Mutations in a nanobody against a polyhydroxyalkanoic acid system protein

The target was a polyhydroxyalkanoic acid system protein from Myxococcia; the sequence shown may be one domain of it.
Target sequence: MAEISMRRSHGFDDPIAVRSRIEGLADKVADRLGGEWHWEGDAAVCETRGAEARVAYDAEVIRIDVSLPLMLRPLKGKLESKIDEYYERYFGQG
The binder was a nanobody of 125 residues, numbered sequentially along the chain rather than by an antibody scheme.
Starting binder sequence: QVQLQESGGGLVQAGGSLRLSCAASGGTFSDYNMGWFRQAPGKEREFVAASYAEVGITYYADSVRGRFTISRDNAKNTVYLEMNSLKPEDTAVYYCAAQGADRILFSPRSPKIFWGQGTQVTVSS

Predicted complex (target, then binder):
């Protein structure tokens, strides 16, 4: 199971708008994790040295899952707080 | 800006030990995760070890786990790499690295990592 598992309603009807916002979020998450991301279908995926982040969507929700190497799991709280901040930046209602 | 200077490299026989030091200046040392990378000729720079700003958190590449120990001395703004049971494969230029404490893994291609100039370690047969 992922150390971080976030689910958020996004409220957009247009898949292009959702994917564009995911690109912004994924850039920030990958930078903090220490890797680079790429699309795998409807998920932005960053895999690096035992860590993985996935940002996926469907018509209603954004799903964010992150796993960390065992010795680095104590850092998950700081990372989760930053991911939530980035989510609000790219998906938050102004 | 943080500046990093390595020392302690040299020539050592296989099975021997060596201690590297990296002195940091120009910033608040406790705000940084500190790490060591190495680069052998013709190869890409590879991760060796990290000492995270969060107390007690260290992380090692599999190839050095059990042989190398990273430590830090906040009073001296210095990070150390104690290398034991050295092998010829450990021959490389060793680089000290620093990144902001809110990051997880070091990415050697990231422009946000501060690098030292490197120190040569040569392990002879």
């Amino acid at each position: 199971m992922a150390e971080i598992s976030m689910r958020r309603s996004h409220g957009f009807d247009d898949p292009i708008a959702v994917r564009s916002r995911i690109e912004g979020l994924a850039d920030k998450v990958a930078d903090r994790l220490g890797g680079e991301w790429h699309w795998e279908g409807d998920a932005a995926v960053c895999e690096t040295r035992g860590a993985e982040a996935r940002v996926a969507y469907d018509a209603e929700v954004i799903r964010i899952d992150v796993s960390l190497p065992l010795m680095l799991r104590p850092l998950k709280g700081k990372l989760e707080s930053k991911i939530d901040e980035y989510y609000e930046r790219y998906f938050g209602q102004g | 800006q943080v500046q990093l200077q390595e020392s302690g490299g040299g020539l050592v026989q296989a099975g021997g030990s060596l201690r590297l030091s990296c002195a940091a200046s120009g910033g608040t040392f406790s705000d940084y995760n500190m790490g060591w990378f190495r680069q052998a000729p013709g190869k890409e720079r590879e991760f060796v070890a990290a000492s995270y700003a969060e107390v007690g958190i260290t992380y090692y590449a599999d190839s050095v786990r059990g042989r190398f120990t990273i430590s830090r001395d906040n009073a001296k703004n210095t990070v150390y790499l104690e290398m034991n049971s050295l092998k010829p494969e450990d021959t490389a230029v060793y680089y000290c690295a620093a990144q902001g404490a809110d990051r997880i893994l070091f990415s050697p291609r990231s422009p946000k990592i501060f690098w030292g100039q490197g120190t040569q370690v040569t392990v002879s047969s």

No laboratory measurements entered this work; the structures and the effects on binding were all computed predictions.

The modelled site on the target combined a greasy helical surface (L33, L72, L75, L79) with charged residues (D31, R32, K78) and a loop and strand region around G34, E36, T48 and R49. In the starting pose, the binder's second loop placed Y52 on target L72 and L75, I57 on P74 and L75, and Y59 on P69 and L72, while E54 formed a salt bridge with K78. In its third loop, D102 paired with target R32, and R103 and K112 with D31. I104 packed on L33, L75 and L79, and L105 on T48, R49 and L72. The backbones of I104, L105 and F106 hydrogen-bonded to the target, and S107 rested on G34.

1. Trial 1 introduced the mutation L105R. In the starting binder, L105 packed on target T48, R49 and L72, and its backbone paired with that of L33. So, the L105R variant versus the running best: the variant was predicted to bind far weaker, and the start was retained. The model gave no reliable placement for R105. A likely reason is that a charged side chain suited this partly greasy contact poorly, with the target's own R49 close by.

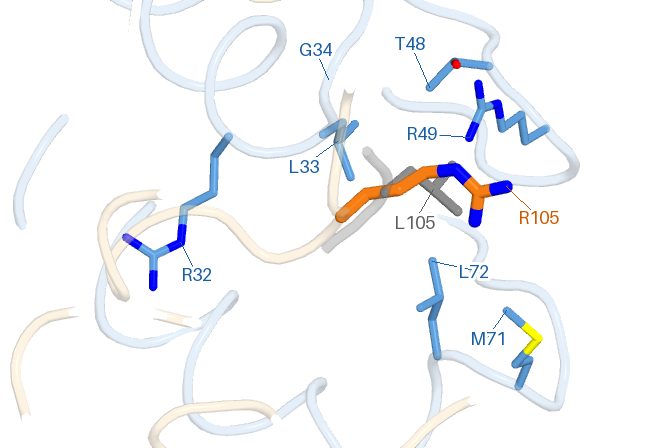
Close-up of L105R, with the old side chain in gray, the new one in orange and target residues including L33, T48, R49 and L72 in blue. In every panel, a dashed line is a polar contact in that particular model; the text follows the consensus of the predictions, so the two can differ.

2. Trial 2 combined A101S and R109Q. Neither A101 nor R109 had a steady contact with the target. The double variant was predicted to show stronger binding than the running best, and both mutations were carried forward. In the model, S101 hydrogen-bonded to target K78 through both its backbone and its side chain, whereas Q109 still touched nothing steadily. The new hydroxyl may have helped, but the two mutations were not separated.

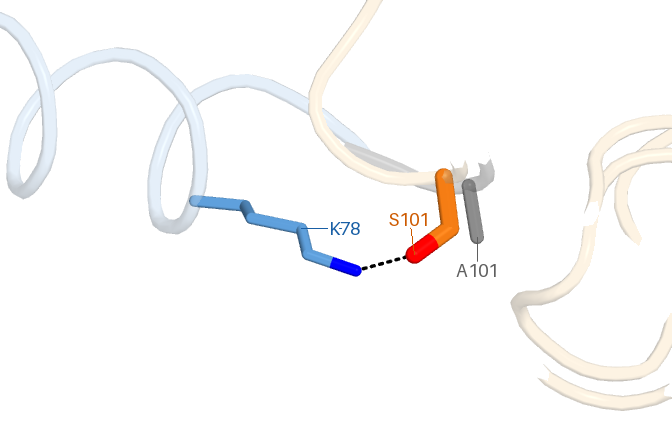
Close-up of A101S beside target K78.

3. Trial 3 combined F106L and S107N. F106 contributed a backbone hydrogen bond to target R49, and S107 packed on G34. When introduced into this binder together, the two mutations were predicted to impair binding severely, and neither was kept. Yet L106 retained the backbone bond, N107 still packed on G34, and the binder's F47 gained a contact with R49. The listed contacts therefore did not explain the drop, nor did the pair show which mutation was responsible.

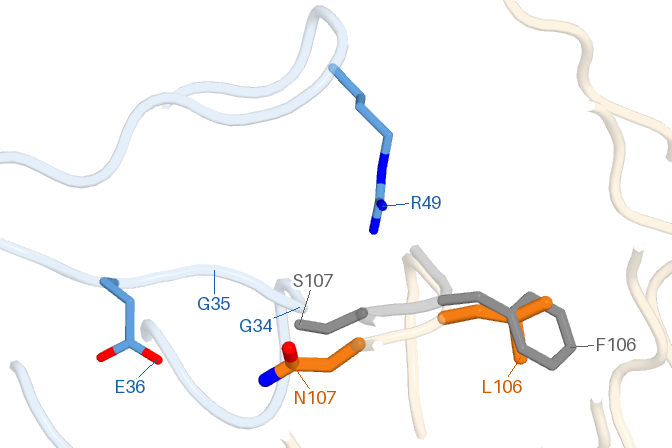
Close-up of S107N and F106L near target G34, E36 and R49.

4. Trial 4 introduced L105D. L105 still packed on target T48 and R49 and paired with the backbone of L33. Against the target, the L105D variant was predicted to perform far worse than the running best, which stayed unchanged. D105 could not be placed with confidence. With arginine already disfavored here, the result suggested that charge of either sign was poorly tolerated at this position.

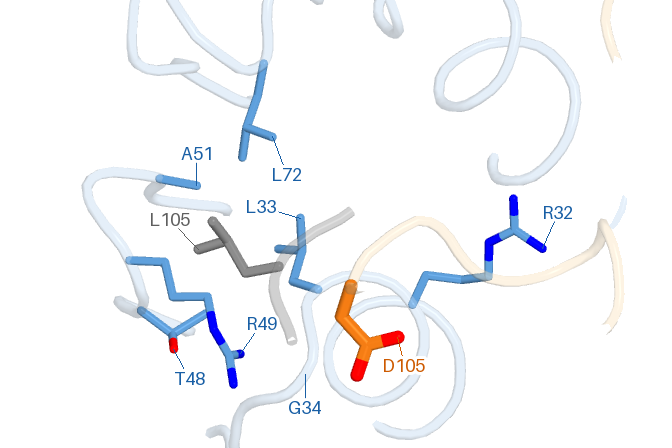
Close-up of L105D among target residues including L33, T48, R49 and L72.

5. Trial 5 combined Y59A and S101W. Y59 packed on target P69, M71 and L72, and S101 made its hydrogen bonds to K78. So, the double variant versus the running best: it was predicted to bind far weaker, and it was set aside. No dependable pose emerged. Alanine would remove most of the tyrosine's contact surface and tryptophan would add bulk beside K78, but the trial could not apportion the loss.

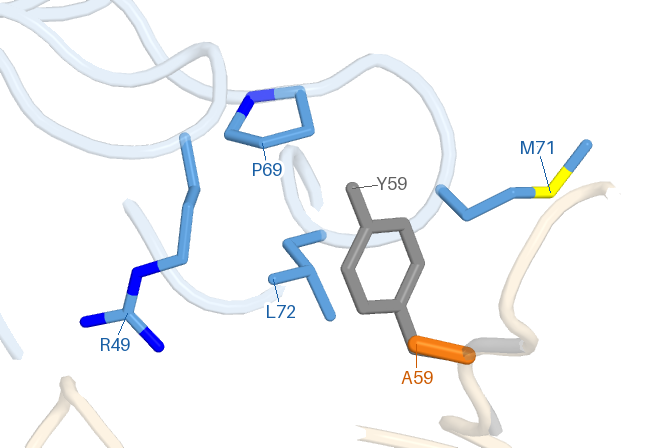
Close-up of Y59A laid onto the earlier design's pose, with target R49, P69, M71 and L72.

6. Trial 6 introduced I57Y. I57 packed on target P74 and L75. The I57Y variant was predicted to show far weaker binding than the running best, and I57 was retained. The position of Y57 remained unresolved in the model. The larger, more polar tyrosine may have fitted poorly where a compact aliphatic side chain had sat.

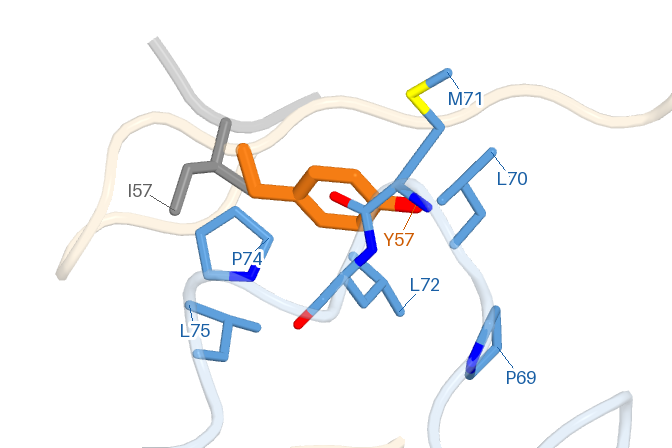
Close-up of I57Y laid onto the earlier design's pose, with target residues including L72, P74 and L75.

7. Trial 7 introduced Y52L. Y52 packed on target L72 and L75. When introduced into this binder, Y52L was predicted to impair binding greatly, and it was not adopted. The variant's contacts could not be read with confidence. Leucine is greasy too, so the loss may reflect the missing aromatic ring and its broader surface.

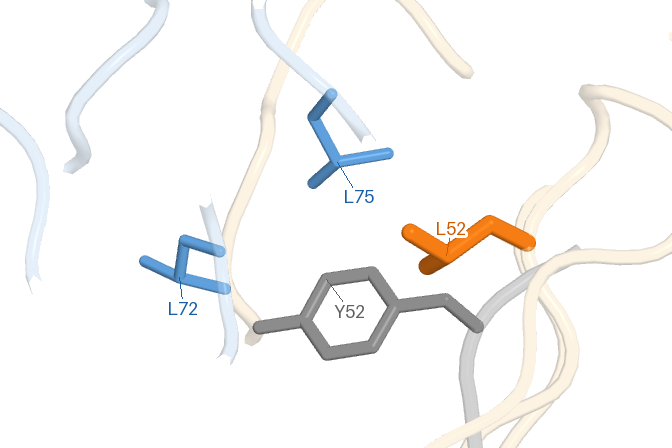
Close-up of Y52L with target L72 and L75.

8. Trial 8 introduced D102W. D102 formed a salt bridge with target R32 and packed on R32 and K82. Against the target, the D102W variant was predicted to perform far worse than the running best, so D102 stayed. W102 had no trustworthy placement. Tryptophan carries no negative charge to offer the arginine, which probably accounts for at least part of the loss.

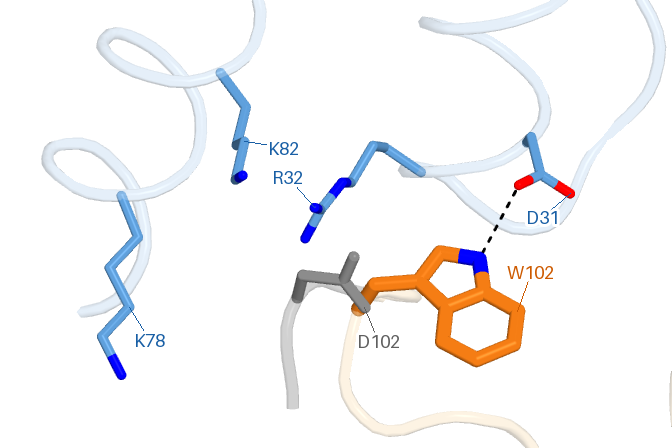
Close-up of D102W near target D31, R32, K78 and K82.

9. Trial 9 introduced L105M. L105 packed on target T48 and R49, with its backbone paired to L33. So, the L105M variant versus the running best: the variant was predicted to bind weaker, though the loss was smaller than with either charged residue, and L105 was kept. M105 preserved the backbone pairing and packed on L33, T48, R49 and L72. Elsewhere, Y59 gained a side-chain hydrogen bond to the backbone of R49 but lost M71. These contacts did not account for the weaker prediction.

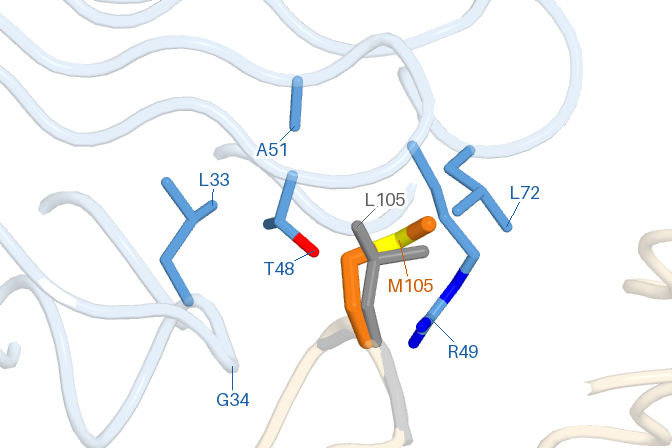
Close-up of L105M with target residues including L33, T48, R49 and L72.

10. Trial 10 introduced Y59R. Y59 packed on target P69, M71 and L72. The Y59R variant was predicted to show far weaker binding than the running best, and the tyrosine remained. R59 was not confidently positioned. Replacing an aromatic ring with a charged side chain on this largely nonpolar patch was a plausible cause.

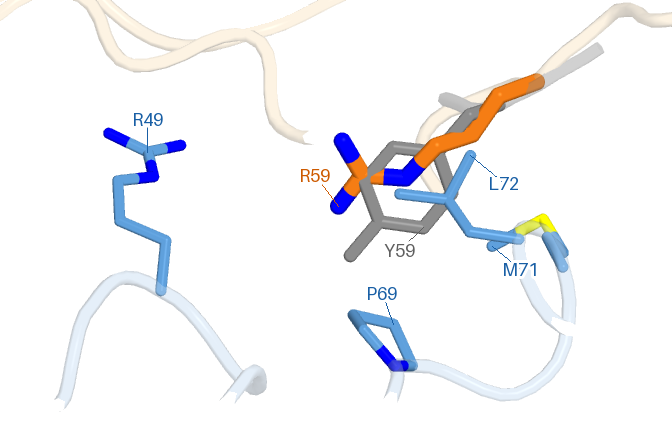
Close-up of Y59R with target R49, P69, M71 and L72.

11. Trial 11 combined D102N and L105Q. D102 held its salt bridge with target R32, and L105 packed on T48 and R49. When introduced into this binder together, the mutations were predicted to impair binding strongly, and neither was carried forward. The model did not settle on a clear pose. Asparagine lacks aspartate's charge and glutamine is more polar than leucine; either change could have contributed.

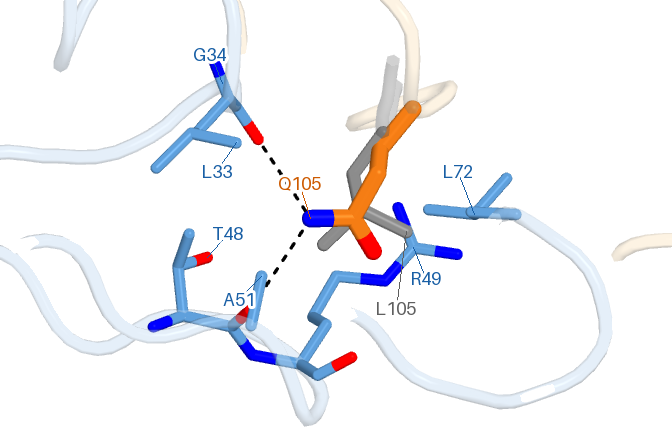
Close-up of L105Q among target residues including L33, T48, R49 and L72.

12. Trial 12 combined F106Y and P111G. F106 made a backbone hydrogen bond to target R49, while P111 had no steady contact. Against the target, the double variant was predicted to perform far worse than the running best, and both original residues stayed. Neither new residue was reliably placed. Glycine may have loosened the loop, but the effect of the added tyrosine hydroxyl could not be separated from it.

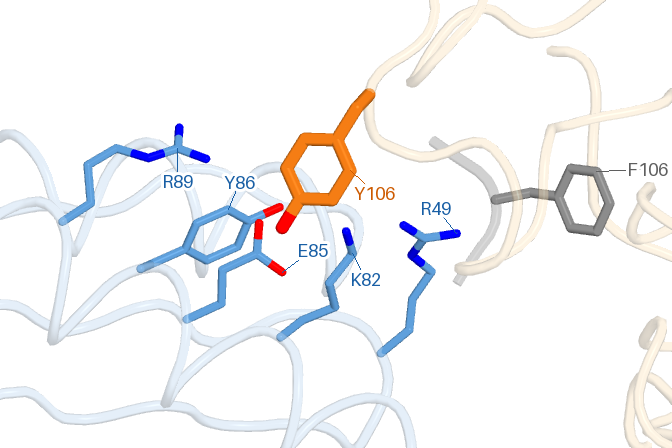
Close-up of F106Y laid onto the earlier design's pose, with target residues including R49, K82 and Y86.

13. Trial 13 combined D102W and S107R. D102 was bound to target R32 by a salt bridge, and S107 packed on G34. So, the double variant versus the running best: it was predicted to bind far weaker, and it was discarded. Its interface could not be modelled with confidence. D102W alone had already been strongly disfavored, so the loss of the acid may suffice as an explanation; the share due to S107R remained unknown.

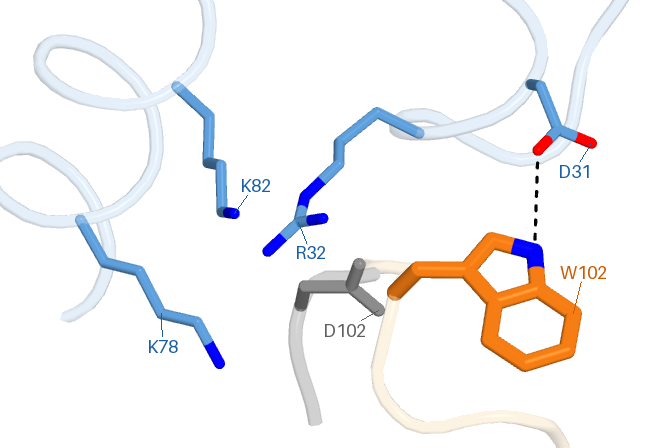
Close-up of D102W near target D31, R32, K78 and K82.

14. Trial 14 introduced S107N alone. S107 packed on target G34. The S107N variant was predicted to show stronger binding than the running best, and N107 was carried forward. It kept G34 and gained a hydrogen bond to E36, while L105 regained its packing on L72. The longer amide side chain probably reached a polar partner that serine had not. The result also implicated F106L, alone or in combination, in the earlier failure of the F106L and S107N pair.

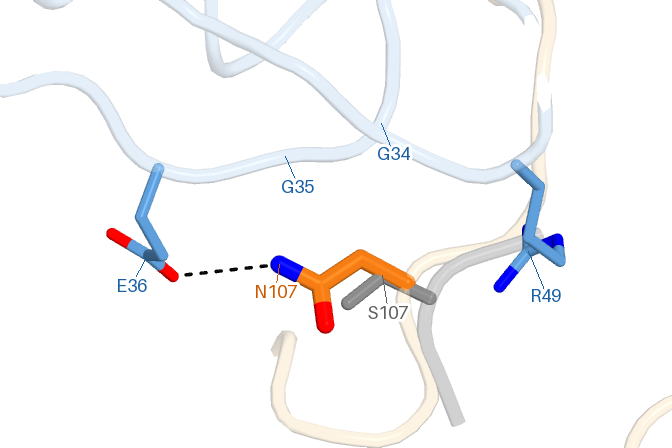
Close-up of S107N near target G34, G35, E36 and R49.

15. Trial 15 introduced P108L. P108 had only a marginal contact with target R49. When introduced into this binder, P108L was predicted to impair binding, though not drastically, and P108 was retained. L108 had no steady contact, and the binder's K112 now lay close to the like-charged R32. Losing proline's rigidity may have disturbed the loop.

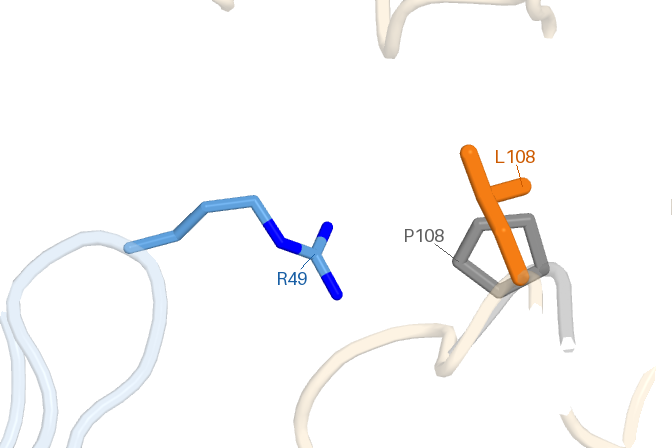
Close-up of P108L beside target R49.

16. Trial 16 returned to L105D, now in the binder carrying N107. L105 packed on target T48, R49 and L72 and paired with the backbone of L33. Against the target, the L105D variant was again predicted to perform far worse than the running best, which was unchanged. D105 once more lacked a credible pose. The aspartate's charge probably remained unsuited to this contact, whichever residue occupied position 107.

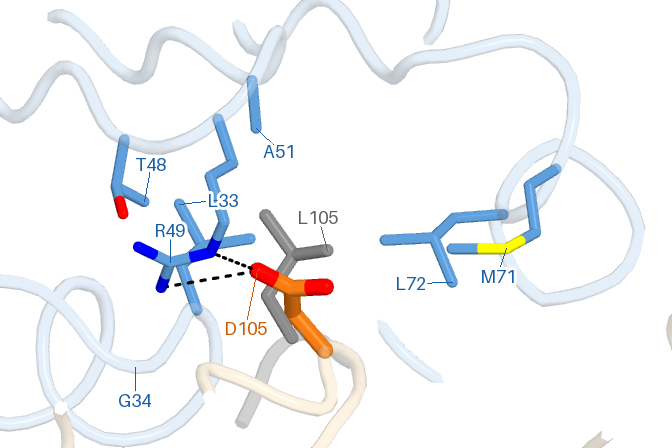
Close-up of L105D with target residues including L33, T48, R49, M71 and L72.

17. Trial 17 combined E54M and Y59D. E54 formed a salt bridge with target K78 and packed on L75 and K78; Y59 packed on P69 and L72, and its side chain hydrogen-bonded to the backbone of R49. So, the double variant versus the running best: it was predicted to bind far weaker, and neither mutation was kept. No firm contacts could be assigned. The pair removed an acid facing a lysine and an aromatic ring from a greasy patch, and either loss could have mattered.

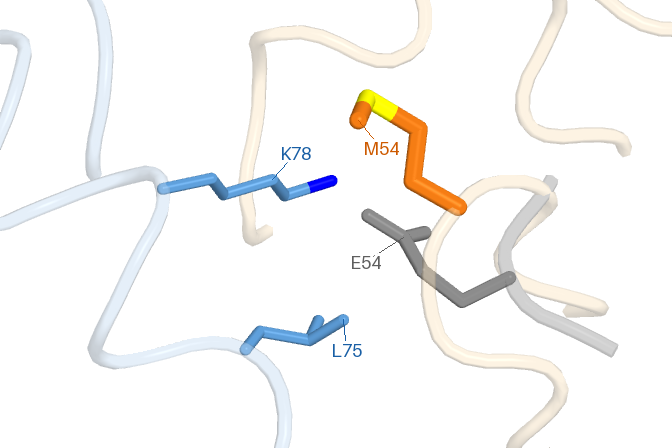
Close-up of E54M laid onto the earlier design's pose, with target L75 and K78.

18. Trial 18 combined F106L and N107H. F106 supplied its backbone hydrogen bond to target R49, and N107 packed on G34 and hydrogen-bonded to E36. The double variant was predicted to show far weaker binding than the running best, and both residues were left as they were. The model could not fix the new side chains in place. Histidine may not have replaced the asparagine's contacts, but F106L again accompanied the change.

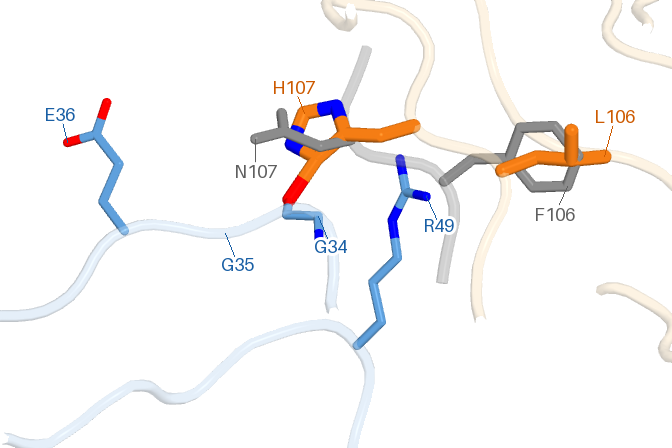
Close-up of N107H and F106L near target G34, G35, E36 and R49.

19. Trial 19 combined N33W and R103F. N33 made only slight contact with target K78. R103 formed a salt bridge with D31, packed on R32 despite their like charges, and made a backbone hydrogen bond to K78. When introduced into this binder together, the mutations were predicted to impair binding severely, and neither was adopted. No convincing pose was obtained. Phenylalanine cannot form the salt bridge to D31, a probable but unisolated cause.

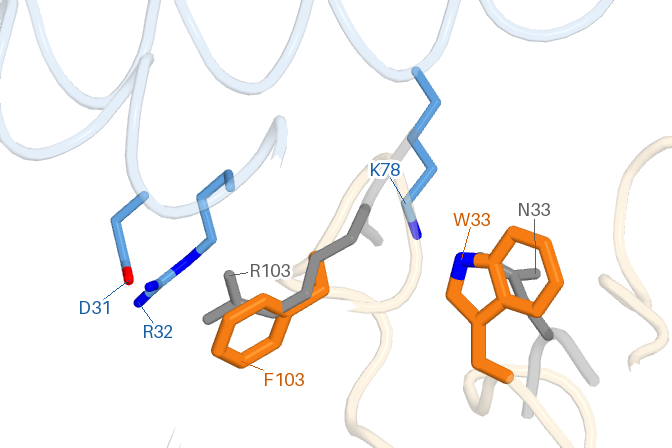
Close-up of R103F and N33W near target D31, R32 and K78.

The overall best was therefore the binder from trial 14, carrying A101S, S107N and R109Q. It was predicted to bind far better than the start, with a confidently modelled interface.
Final binder sequence: QVQLQESGGGLVQAGGSLRLSCAASGGTFSDYNMGWFRQAPGKEREFVAASYAEVGITYYADSVRGRFTISRDNAKNTVYLEMNSLKPEDTAVYYCAAQGSDRILFNPQSPKIFWGQGTQVTVSS

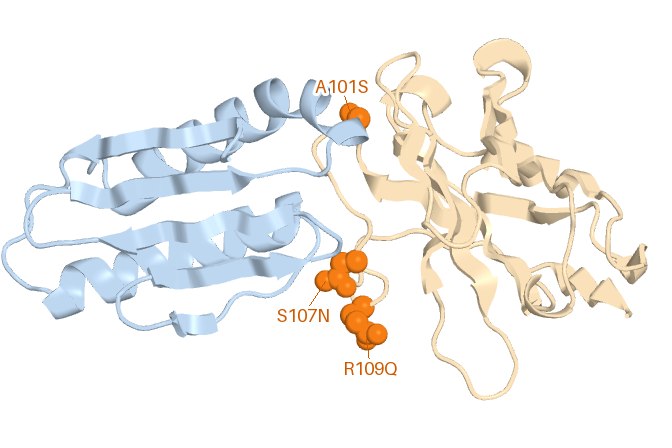
The whole final complex, with the target in pale blue, the binder in pale orange and the side chains that differ from the start as orange spheres.

Taken together, the predictions favored a binder that matched both the greasy and the charged parts of this target. Against L72, L75 and neighboring residues, they favored tyrosine at positions 52 and 59 and isoleucine at 57. Position 105 called for leucine: charge was strongly disfavored, and even methionine was predicted to be weaker. I104 also packed on the greasy surface but was never varied.

Around the charged residues, an acid at 102 suited target R32, and tryptophan was a poor substitute. E54 facing K78 and R103 facing D31 were consistent with the same principle, although each was changed only alongside another residue. K112 also faced D31 and was untested. Asparagine at 107 was favored beside G34 and E36, and serine at 101 may have helped near K78, though it arrived together with R109Q. Phenylalanine at 106 was best left alone, with the caution that it was never varied singly. Proline at 108 was preferred to leucine despite its slight contact. For this target, the predictions advised against placing charge at 105, removing the aromatic rings at 52 and 59, or giving up the acid at 102.